Scientist: Which surface of the target does this antibody Fv cover?

Colleague: The target is a glutamyl-tRNA amidotransferase from the Patescibacteria group. The Fv covers a largely polar patch of helices and the hydrophobic tail at the end of the sequence. Nothing here is measured in a lab: both the structures and the effects on binding are computed.

Scientist: The target sequence is: MAQTKTIEQDLTTAMKQRDSLRVSTLRMVLAALKNEQIAKRRLLSSQEEIQVLQKEVKKRQDAIEWYKRGGRQELVDKETKEAEIVKEYLPLI

The starting Fv, numbered sequentially along each chain, is: VH: QVQLQQSGPEVVKPGASVKMSCKASGYTFTRYAMHWVRQKPGQGLDWIGYINPESGKTDYDEKFKGKATLTSDTSTSTAYMELSSLRSEDTAVYYCARVSTRSKNGRIFAYWGQGTLVTVSS VL: DIVMTQSPDSLAVSLGERVTMNCKSSQSLYSSNLNDNFLAWYQQKPGQSPKLLIYWASTRASGVPDRFSGSGSGTDFTLTISSVQAEDVAVYYCQQSYSSPTFGGGTKLEIK

Folding the sequences together gives this model.
Amino acid sequence: MAQTKTIEQDLTTAMKQRDSLRVSTLRMVLAALKNEQIAKRRLLSSQEEIQVLQKEVKKRQDAIEWYKRGGRQELVDKETKEAEIVKEYLPLI
Amino acid sequence: QVQLQQSGPEVVKPGASVKMSCKASGYTFTRYAMHWVRQKPGQGLDWIGYINPESGKTDYDEKFKGKATLTSDTSTSTAYMELSSLRSEDTAVYYCARVSTRSKNGRIFAYWGQGTLVTVSS
Amino acid sequence: DIVMTQSPDSLAVSLGERVTMNCKSSQSLYSSNLNDNFLAWYQQKPGQSPKLLIYWASTRASGVPDRFSGSGSGTDFTLTISSVQAEDVAVYYCQQSYSSPTFGGGTKLEIK
């Protein structure tokens, strides 16, 4: 089942619910998936979608460590919540 | 301001059944699984099972199969657990707990009810 | 089932001291898909419900003071309280969420 389609459906739901953090996060994830699709010049496989999502999690984990060192707790909290949202679309094991 | 409000304490005799409730507020009830956890007096925590309120799907730890039955009512945002054939060793506090993630398989418990004490005395 | 073993069973410290407590799982809790560990820590004060402190081994839950930190990966995990306060008197439980949830036996923290 394509993760992109599920994420698009969830973006629509988040917009109706006025969940602004989820909306912005899912938009960034969809942009990352679209950029990868453009780079490959074809639709992504399910495994390729997972790899994009894993990269989006890793980016946020790295940002969290950076913000912790800078004492920026509000940004730590934001990146943590964003990473949690992205993890919802990954297989757990 | 997620809140889980559980029903009051129960005192019952061996062999009886009890049905307790967990009323959820402050979030979309169907988006998060509801879990149940037992704590016997002076002891640690035992996972009982979960219900997915959207689908009604349940799963139970093996030792609670046939003992616990999980249901929910999405119109009232309430989860229920029924315990059957109660014995003295079922005396415990029973918690409902909501997962932290929207993943239907998430098992990190961000929010807990206040607990329902069930006392089974002969 | 994944067995969770906590140590010590109890400890008593003075206010302001640094405390560490340990949790060991019988299997690795690491997920390469998530680049994270399925390990949580809970605080249970006397007469209260458990409260989530840490998840993904090291992520502090919302509203949890920064004196609480978690570390470790795979099978060995640690909860640290950098400067113990009077309100930290509680039993602390670790919990794996890799499979059907199981909890450690708890570590009771007391103030001398």

Take a variant with heavy-chain serine in place of Thr28, aspartate in place of Thr101 and leucine in place of Arg102, plus light-chain leucine in place of Asn33. Thr28 makes no lasting contact, Thr101 rests against target Glu84, and Arg102 lies near target Arg22. Asn33 hydrogen-bonds to target Gln54 and the backbone of Pro91 and Ile93. Would these swaps help or hurt?

Colleague: Hurt badly, the prediction says, and no reliable pose emerges. Leucine cannot make asparagine's side-chain hydrogen bonds, and aspartate may repel target Glu84, but neither swap is isolated.

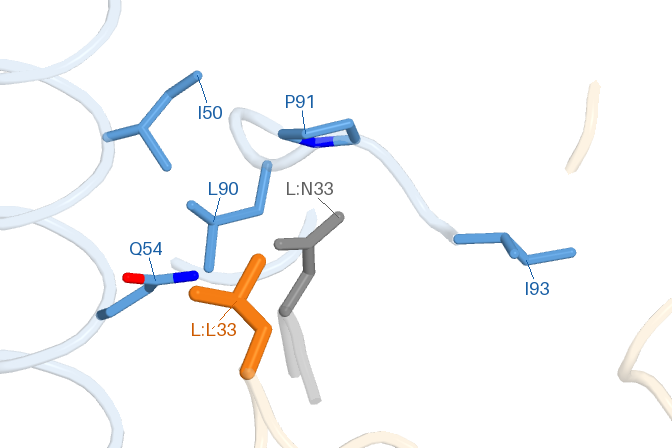
Light-chain leucine (orange) in place of Asn33 (gray), overlaid on the earlier pose, with target Gln54, Pro91 and Ile93 (blue). These views use one predicted model apiece and draw its polar contacts as dashes; the description keeps to bonds found in a majority of the models.

Scientist: Suppose we introduce heavy-chain arginine in place of Thr101, with light-chain asparagine in place of Ser31, tyrosine in place of Ser32 and valine in place of Leu34. Ser31 bonds to target Leu92's backbone, Ser32 grazes target Gln54, and Leu34 nestles against target Lys87, Leu90 and Leu92. What happens?

Colleague: Predicted binding weakens sharply, without a trustworthy pose. Valine may be too short for that patch, or the larger residues may crowd the loop.

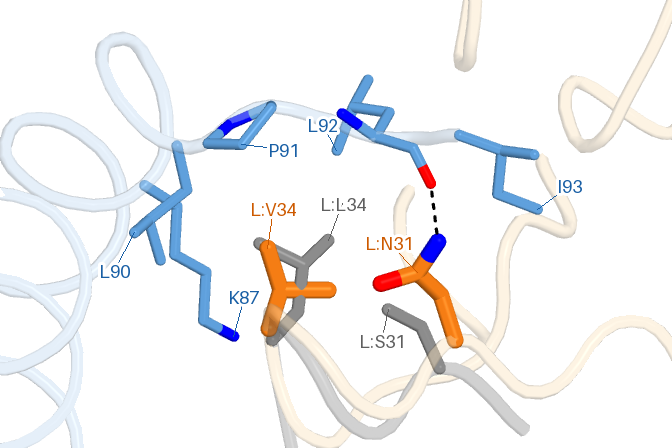
Light-chain valine in place of Leu34 and asparagine in place of Ser31, with target Lys87, Leu90 and Leu92.

Scientist: Now heavy-chain asparagine in place of Ser100, which has no regular contact, with light-chain methionine in place of Asn35, tyrosine in place of Asp36 and proline in place of Phe38. Asn35 and Asp36 hydrogen-bond to target Gln61, Asp36 salt-bridges to target Lys87, and Phe38 covers target Leu92 and Ile93. Is binding preserved?

Colleague: No, it's predicted to fall steeply, and the placement is uncertain. Giving up the amide, carboxylate and aromatic ring together probably strips both polar and hydrophobic support.

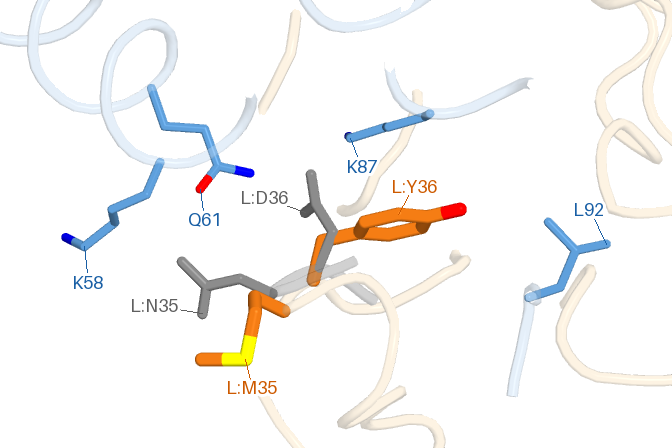
Light-chain methionine in place of Asn35 and tyrosine in place of Asp36, overlaid on the earlier pose, with target Gln61 and Lys87.

Scientist: Consider heavy-chain tyrosine in place of Arg31, with light-chain histidine in place of Asp36, glutamate in place of Ser58 and leucine in place of Tyr98. Besides Asp36's bonds, Ser58 brushes target Lys68 and Tyr98 leans on target Ile93; Arg31 has no steady partner. Stronger or weaker?

Colleague: Much weaker in the prediction, with no convincing pose. Histidine lacks the negative charge that pairs with target Lys87, one plausible cause among these swaps.

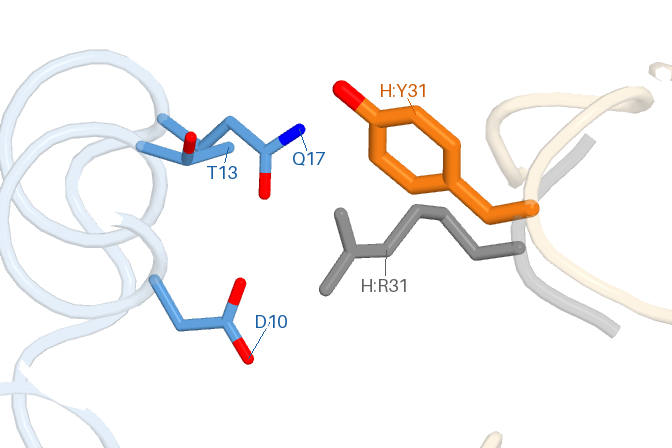
Heavy-chain tyrosine in place of Arg31, overlaid on the earlier pose, with target Asp10, Thr13 and Gln17.

Scientist: Would heavy-chain leucine in place of Arg102 and histidine in place of Ser103 help or hurt? Arg102 faces the like charge of target Arg22, and Ser103 skims target Glu88.

Colleague: They're predicted to hurt greatly, leaving the pose unresolved. Removing a repulsion sounds useful, but the arginine may also benefit from acidic target residues nearby. Histidine could equally be responsible.

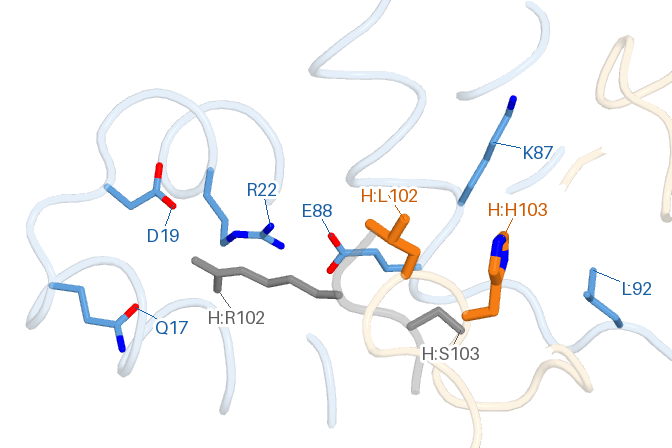
Heavy-chain leucine in place of Arg102 and histidine in place of Ser103, with target Arg22 and Glu88.

Scientist: Heavy-chain Asn105 lies against target Leu92. Suppose we put aspartate in place of Asn105, alone?

Colleague: Binding is expected to weaken drastically, with no dependable pose. The shape hardly changes, so the likely problem is a negative charge, costly to strip of water, beside a hydrophobic side chain.

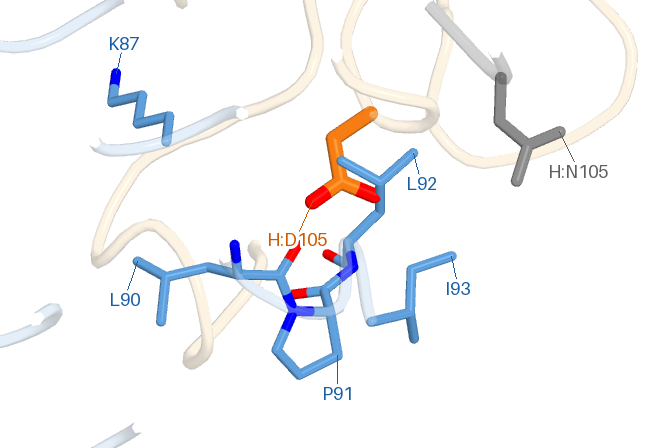
Heavy-chain aspartate in place of Asn105, overlaid on the earlier pose, with target Pro91, Leu92 and Ile93.

Scientist: Is binding preserved with light-chain leucine in place of Phe38, the ring against target Leu92 and Ile93?

Colleague: Preserved and improved, by prediction, so this becomes the current lead. Leucine only grazes target Leu92, and the backbones of light-chain Asn33 and Leu34 lose their bonds to target Gln54 and Gln61. The contacts don't explain the gain; perhaps the smaller side chain lets the tail settle more comfortably.

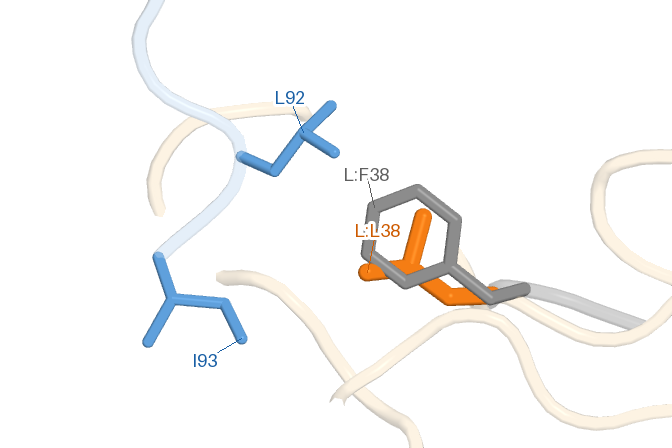
Light-chain leucine in place of Phe38, with target Leu92 and Ile93.

Scientist: In that lead, heavy-chain Arg102 salt-bridges to target Asp10 and touches target Glu88. Light-chain Asp36 pairs with target Lys87, Tyr55 bonds to target Glu84, and Tyr98 meets target Ile93. With glycine in place of Arg102, asparagine in place of Asp36, leucine in place of Tyr55 and phenylalanine in place of Tyr98, is binding stronger or weaker?

Colleague: Far weaker, as modelled, and no pose is credible. The charges behind those salt bridges go, along with Tyr55's hydroxyl, which together could account for it.

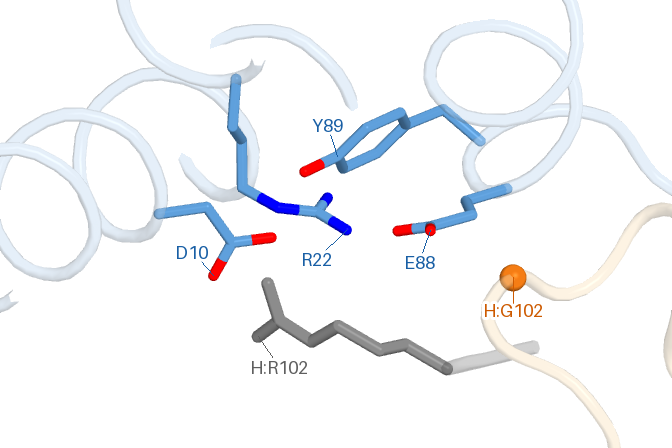
Heavy-chain glycine in place of Arg102, overlaid on the earlier pose, with target Asp10, Arg22 and Glu88.

Scientist: Take heavy-chain tyrosine in place of Thr101 and serine in place of Gly106, with light-chain glycine in place of Asn33 and tyrosine in place of Leu34. Thr101 now just brushes target Glu84 and Glu88, and Gly106 has no stable contact. Asn33 bonds to target Gln54 and Pro91, while Leu34 sits against target Lys87 and Leu90. Help or hurt?

Colleague: Help, the prediction says, and all these swaps enter the current lead. Light-chain Tyr34 reaches target Leu92 as well and regains the backbone bond to target Gln61. Light-chain Gly33 and Ser32 bond backbone to backbone with target Leu92. Heavy-chain Tyr101 skims target Glu84, Ser106 stays clear, and Arg102 loses its salt bridge. A closer fit around the tail may explain it, though no swap earns individual credit.

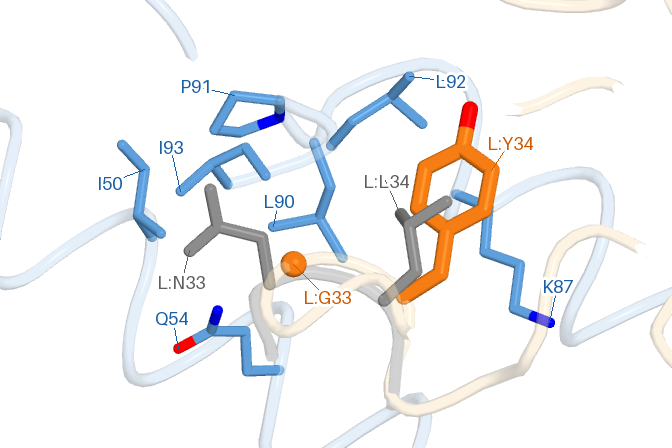
Light-chain tyrosine in place of Leu34 and glycine in place of Asn33, with target Gln54, Lys87, Leu90 and Leu92.

Scientist: Light-chain Asn35 bonds to target Gln61 through both backbone and side chain. Suppose we put glycine in place of Asn35?

Colleague: Predicted binding drops heavily. The Fv adopts a different pose, with the glycine just touching target Ser45. The amide's bond to Gln61 probably helps position the loop, and glycine may loosen it further.

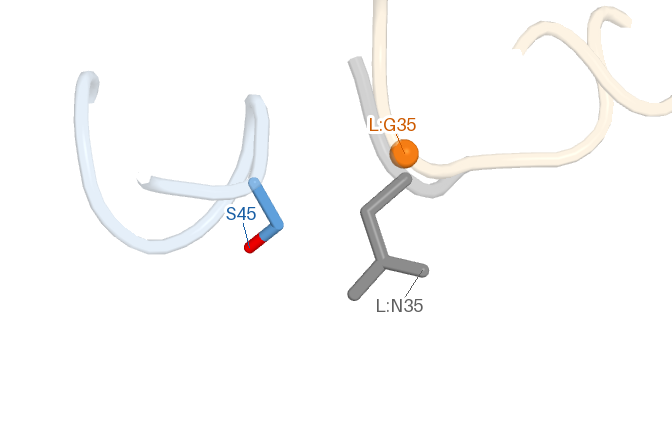
Light-chain glycine in place of Asn35, with the previous binder overlaid on the new pose, near target Ser45.

Scientist: Light-chain Leu38 now rests on target Leu92, and light-chain Arg60 grazes target Gln73. Is binding preserved with proline in place of Leu38 and tyrosine in place of Arg60?

Colleague: No, it's greatly reduced in the prediction. The pose changes, and neither new residue keeps a contact. Proline may distort the loop's base, although it isn't tested alone.

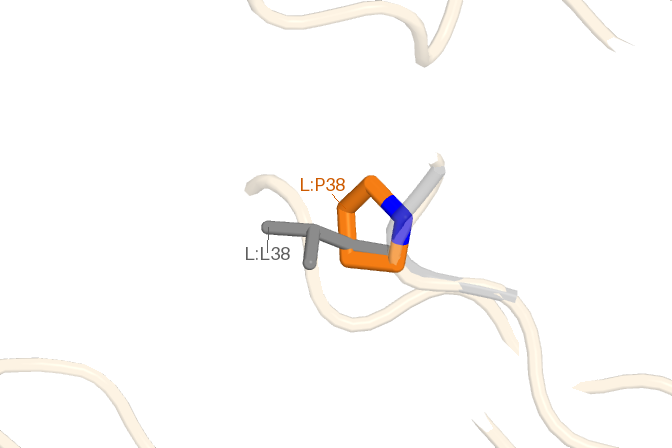
Light-chain proline in place of Leu38, with the previous binder overlaid on the new pose and no target residue close enough to draw.

Scientist: What about light-chain threonine in place of Ser32 and phenylalanine in place of Tyr34? Ser32 has that backbone bond to target Leu92, and Tyr34 lies across target Lys87, Leu90 and Leu92. Stronger or weaker?

Colleague: Much weaker, as computed. Phenylalanine keeps tyrosine's contacts, but threonine loses the backbone bond and only brushes target Gln54, Leu92 and Ile93. Its branching may disturb the loop, or the missing tyrosine hydroxyl may matter.

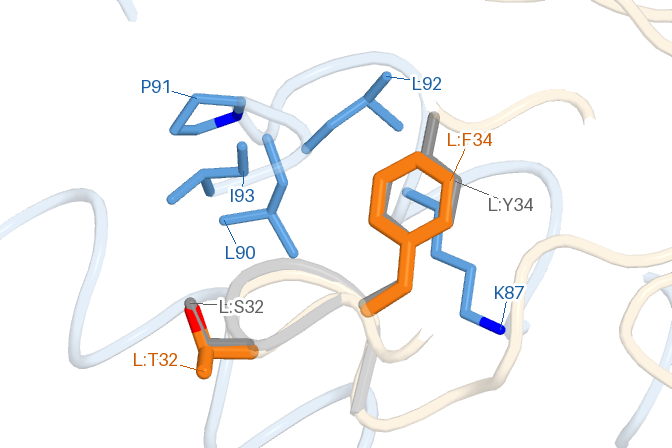
Light-chain phenylalanine in place of Tyr34 and threonine in place of Ser32, with target Lys87, Leu90 and Leu92.

Scientist: Would light-chain phenylalanine in place of Tyr34 help or hurt alongside alanine in place of Ser31, whose hydroxyl bonds to target Leu92's backbone?

Colleague: The pair is predicted to hurt severely. Alanine touches target Leu92 without bonding. Phenylalanine adds target Pro91 but loses the backbone bond to target Gln61, and light-chain Tyr98 leaves target Ile93. Both Phe34 variants also lose a bond to Leu92, so we can't blame the ring alone.

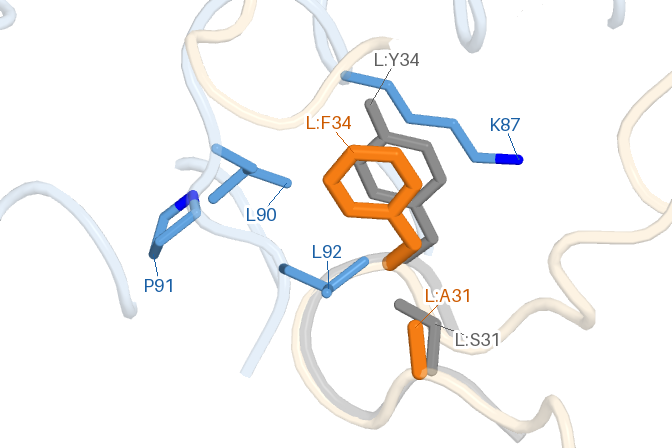
Light-chain phenylalanine in place of Tyr34 and alanine in place of Ser31, with target Lys87, Pro91 and Leu92.

Scientist: Suppose we introduce light-chain asparagine in place of Gly33, which bonds to target Leu92's backbone, and phenylalanine in place of Tyr98, which contacts target Ile93?

Colleague: Predicted binding improves, and both swaps join the current lead. Asn33 again bonds to target Gln54 and Pro91's backbone, while the backbone bonds from light-chain positions 32 and 33 to target Leu92 disappear. Phe98 still meets target Ile93, apparently needing no hydroxyl. The amide may help by bridging helix and tail, but either swap could supply the gain.

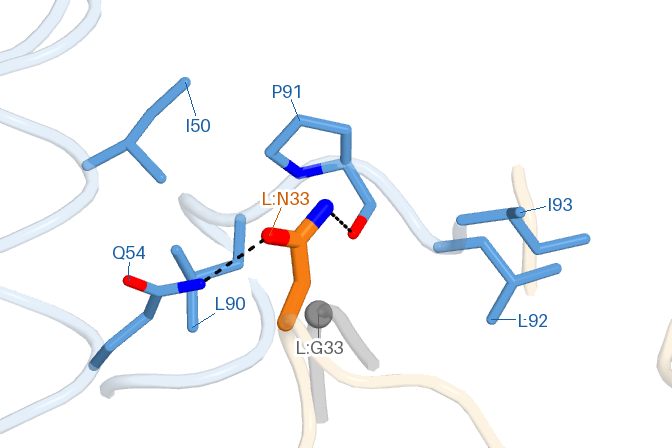
Light-chain asparagine in place of Gly33, with target Gln54, Pro91 and Leu92.

Scientist: Now heavy-chain lysine in place of Arg31 and arginine in place of Asn105, with light-chain proline in place of Tyr55 and glutamate in place of Arg60. Arg31 skims target Thr13 and Gln17, Asn105 touches target Leu92, Tyr55 bonds to target Glu84, and Arg60 grazes target Gln73. Is binding preserved?

Colleague: No, it's predicted to decline sharply. Lys31 loses contact, Arg105 still touches target Leu92, and Glu60 brushes target Lys68 and Thr80. Pro55 hardly reaches target Glu84, though heavy-chain Tyr101 gains a bond there. Losing that framework tyrosine is a reasonable suspect, as is charge beside Leu92.

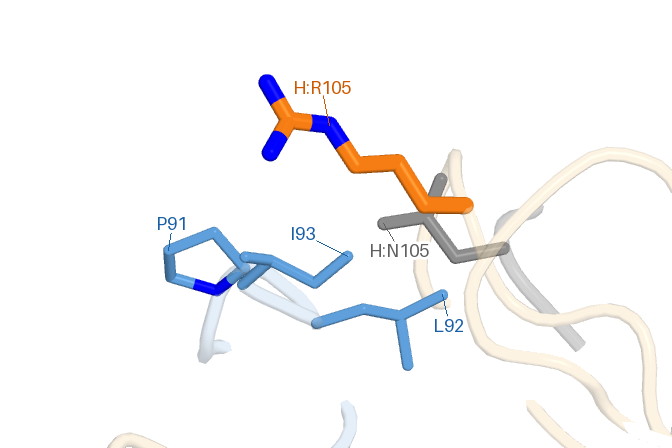
Heavy-chain arginine in place of Asn105, with target Pro91, Leu92 and Ile93.

Scientist: Light-chain Thr59 lightly touches target Thr80. With asparagine in place of Thr59, stronger or weaker?

Colleague: Weaker, by prediction. Asparagine makes the same glancing contact, so the interface offers no clear explanation.

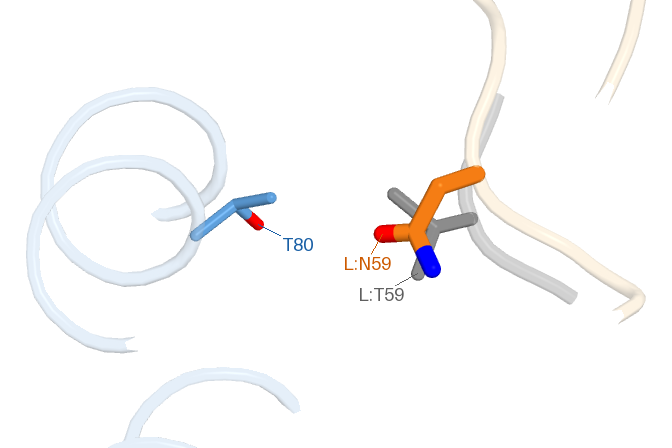
Light-chain asparagine in place of Thr59, with target Thr80.

Scientist: Heavy-chain Glu54 has no persistent target contact. Would serine in place of Glu54 help or hurt?

Colleague: Neither, really: predicted binding is about equal, and the current lead stays. Serine also makes no lasting contact, which probably explains it.

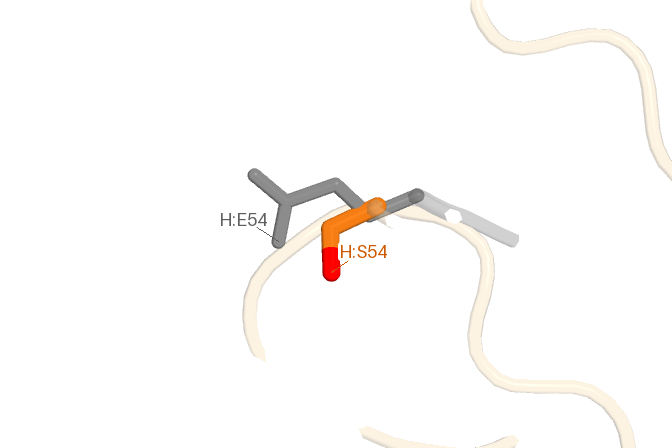
Heavy-chain serine in place of Glu54, with no target residue close enough to draw.

Scientist: Which design comes out best overall?

Colleague: The one carrying heavy-chain Tyr101 and Ser106 with light-chain Tyr34, Leu38 and Phe98. It is predicted to bind far better than the start, with a confidently modelled interface. Its sequence is: VH: QVQLQQSGPEVVKPGASVKMSCKASGYTFTRYAMHWVRQKPGQGLDWIGYINPESGKTDYDEKFKGKATLTSDTSTSTAYMELSSLRSEDTAVYYCARVSYRSKNSRIFAYWGQGTLVTVSS VL: DIVMTQSPDSLAVSLGERVTMNCKSSQSLYSSNYNDNLLAWYQQKPGQSPKLLIYWASTRASGVPDRFSGSGSGTDFTLTISSVQAEDVAVYYCQQSFSSPTFGGGTKLEIK

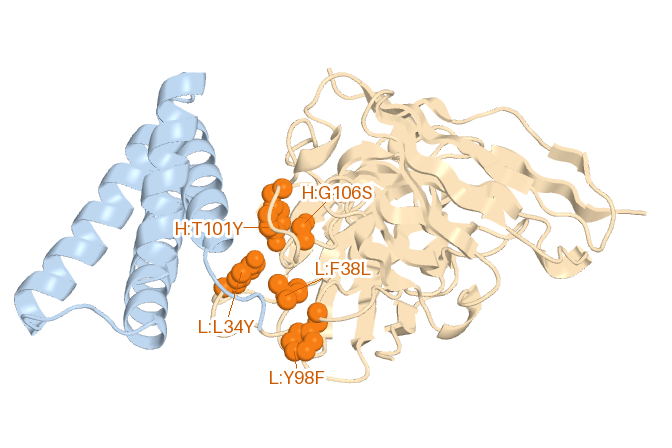
The final complex, with the target pale blue, the binder pale orange and side chains that differ from the start as orange spheres.

Scientist: So what does this target want from a binder?

Colleague: The predictions favor a first light-chain loop that combines hydrogen bonding with hydrophobic cover. On the light chain, that means Ser31's hydroxyl for target Leu92's backbone, Asn33's amide for target Gln54 and Pro91, Asn35's amide for target Gln61, and Asp36's charge for target Lys87. Glycine also works at 33, in a different arrangement.

For packing, they favor light-chain Tyr34 across target Lys87, Leu90 and Leu92, leucine over phenylalanine at 38, and an aromatic ring at 98 against target Ile93. Light-chain Tyr55 and Trp56 cover target Glu84 and Lys87, while neutral heavy-chain Asn105 flanks target Leu92.

The clearest things to avoid are aspartate at heavy-chain 105, glycine at light-chain 35 and, less severely, asparagine at light-chain 59. On evidence from combined swaps only, the predictions also disfavor proline at light-chain 38 or 55, phenylalanine at light-chain 34, and replacing light-chain Asp36 or heavy-chain Arg102.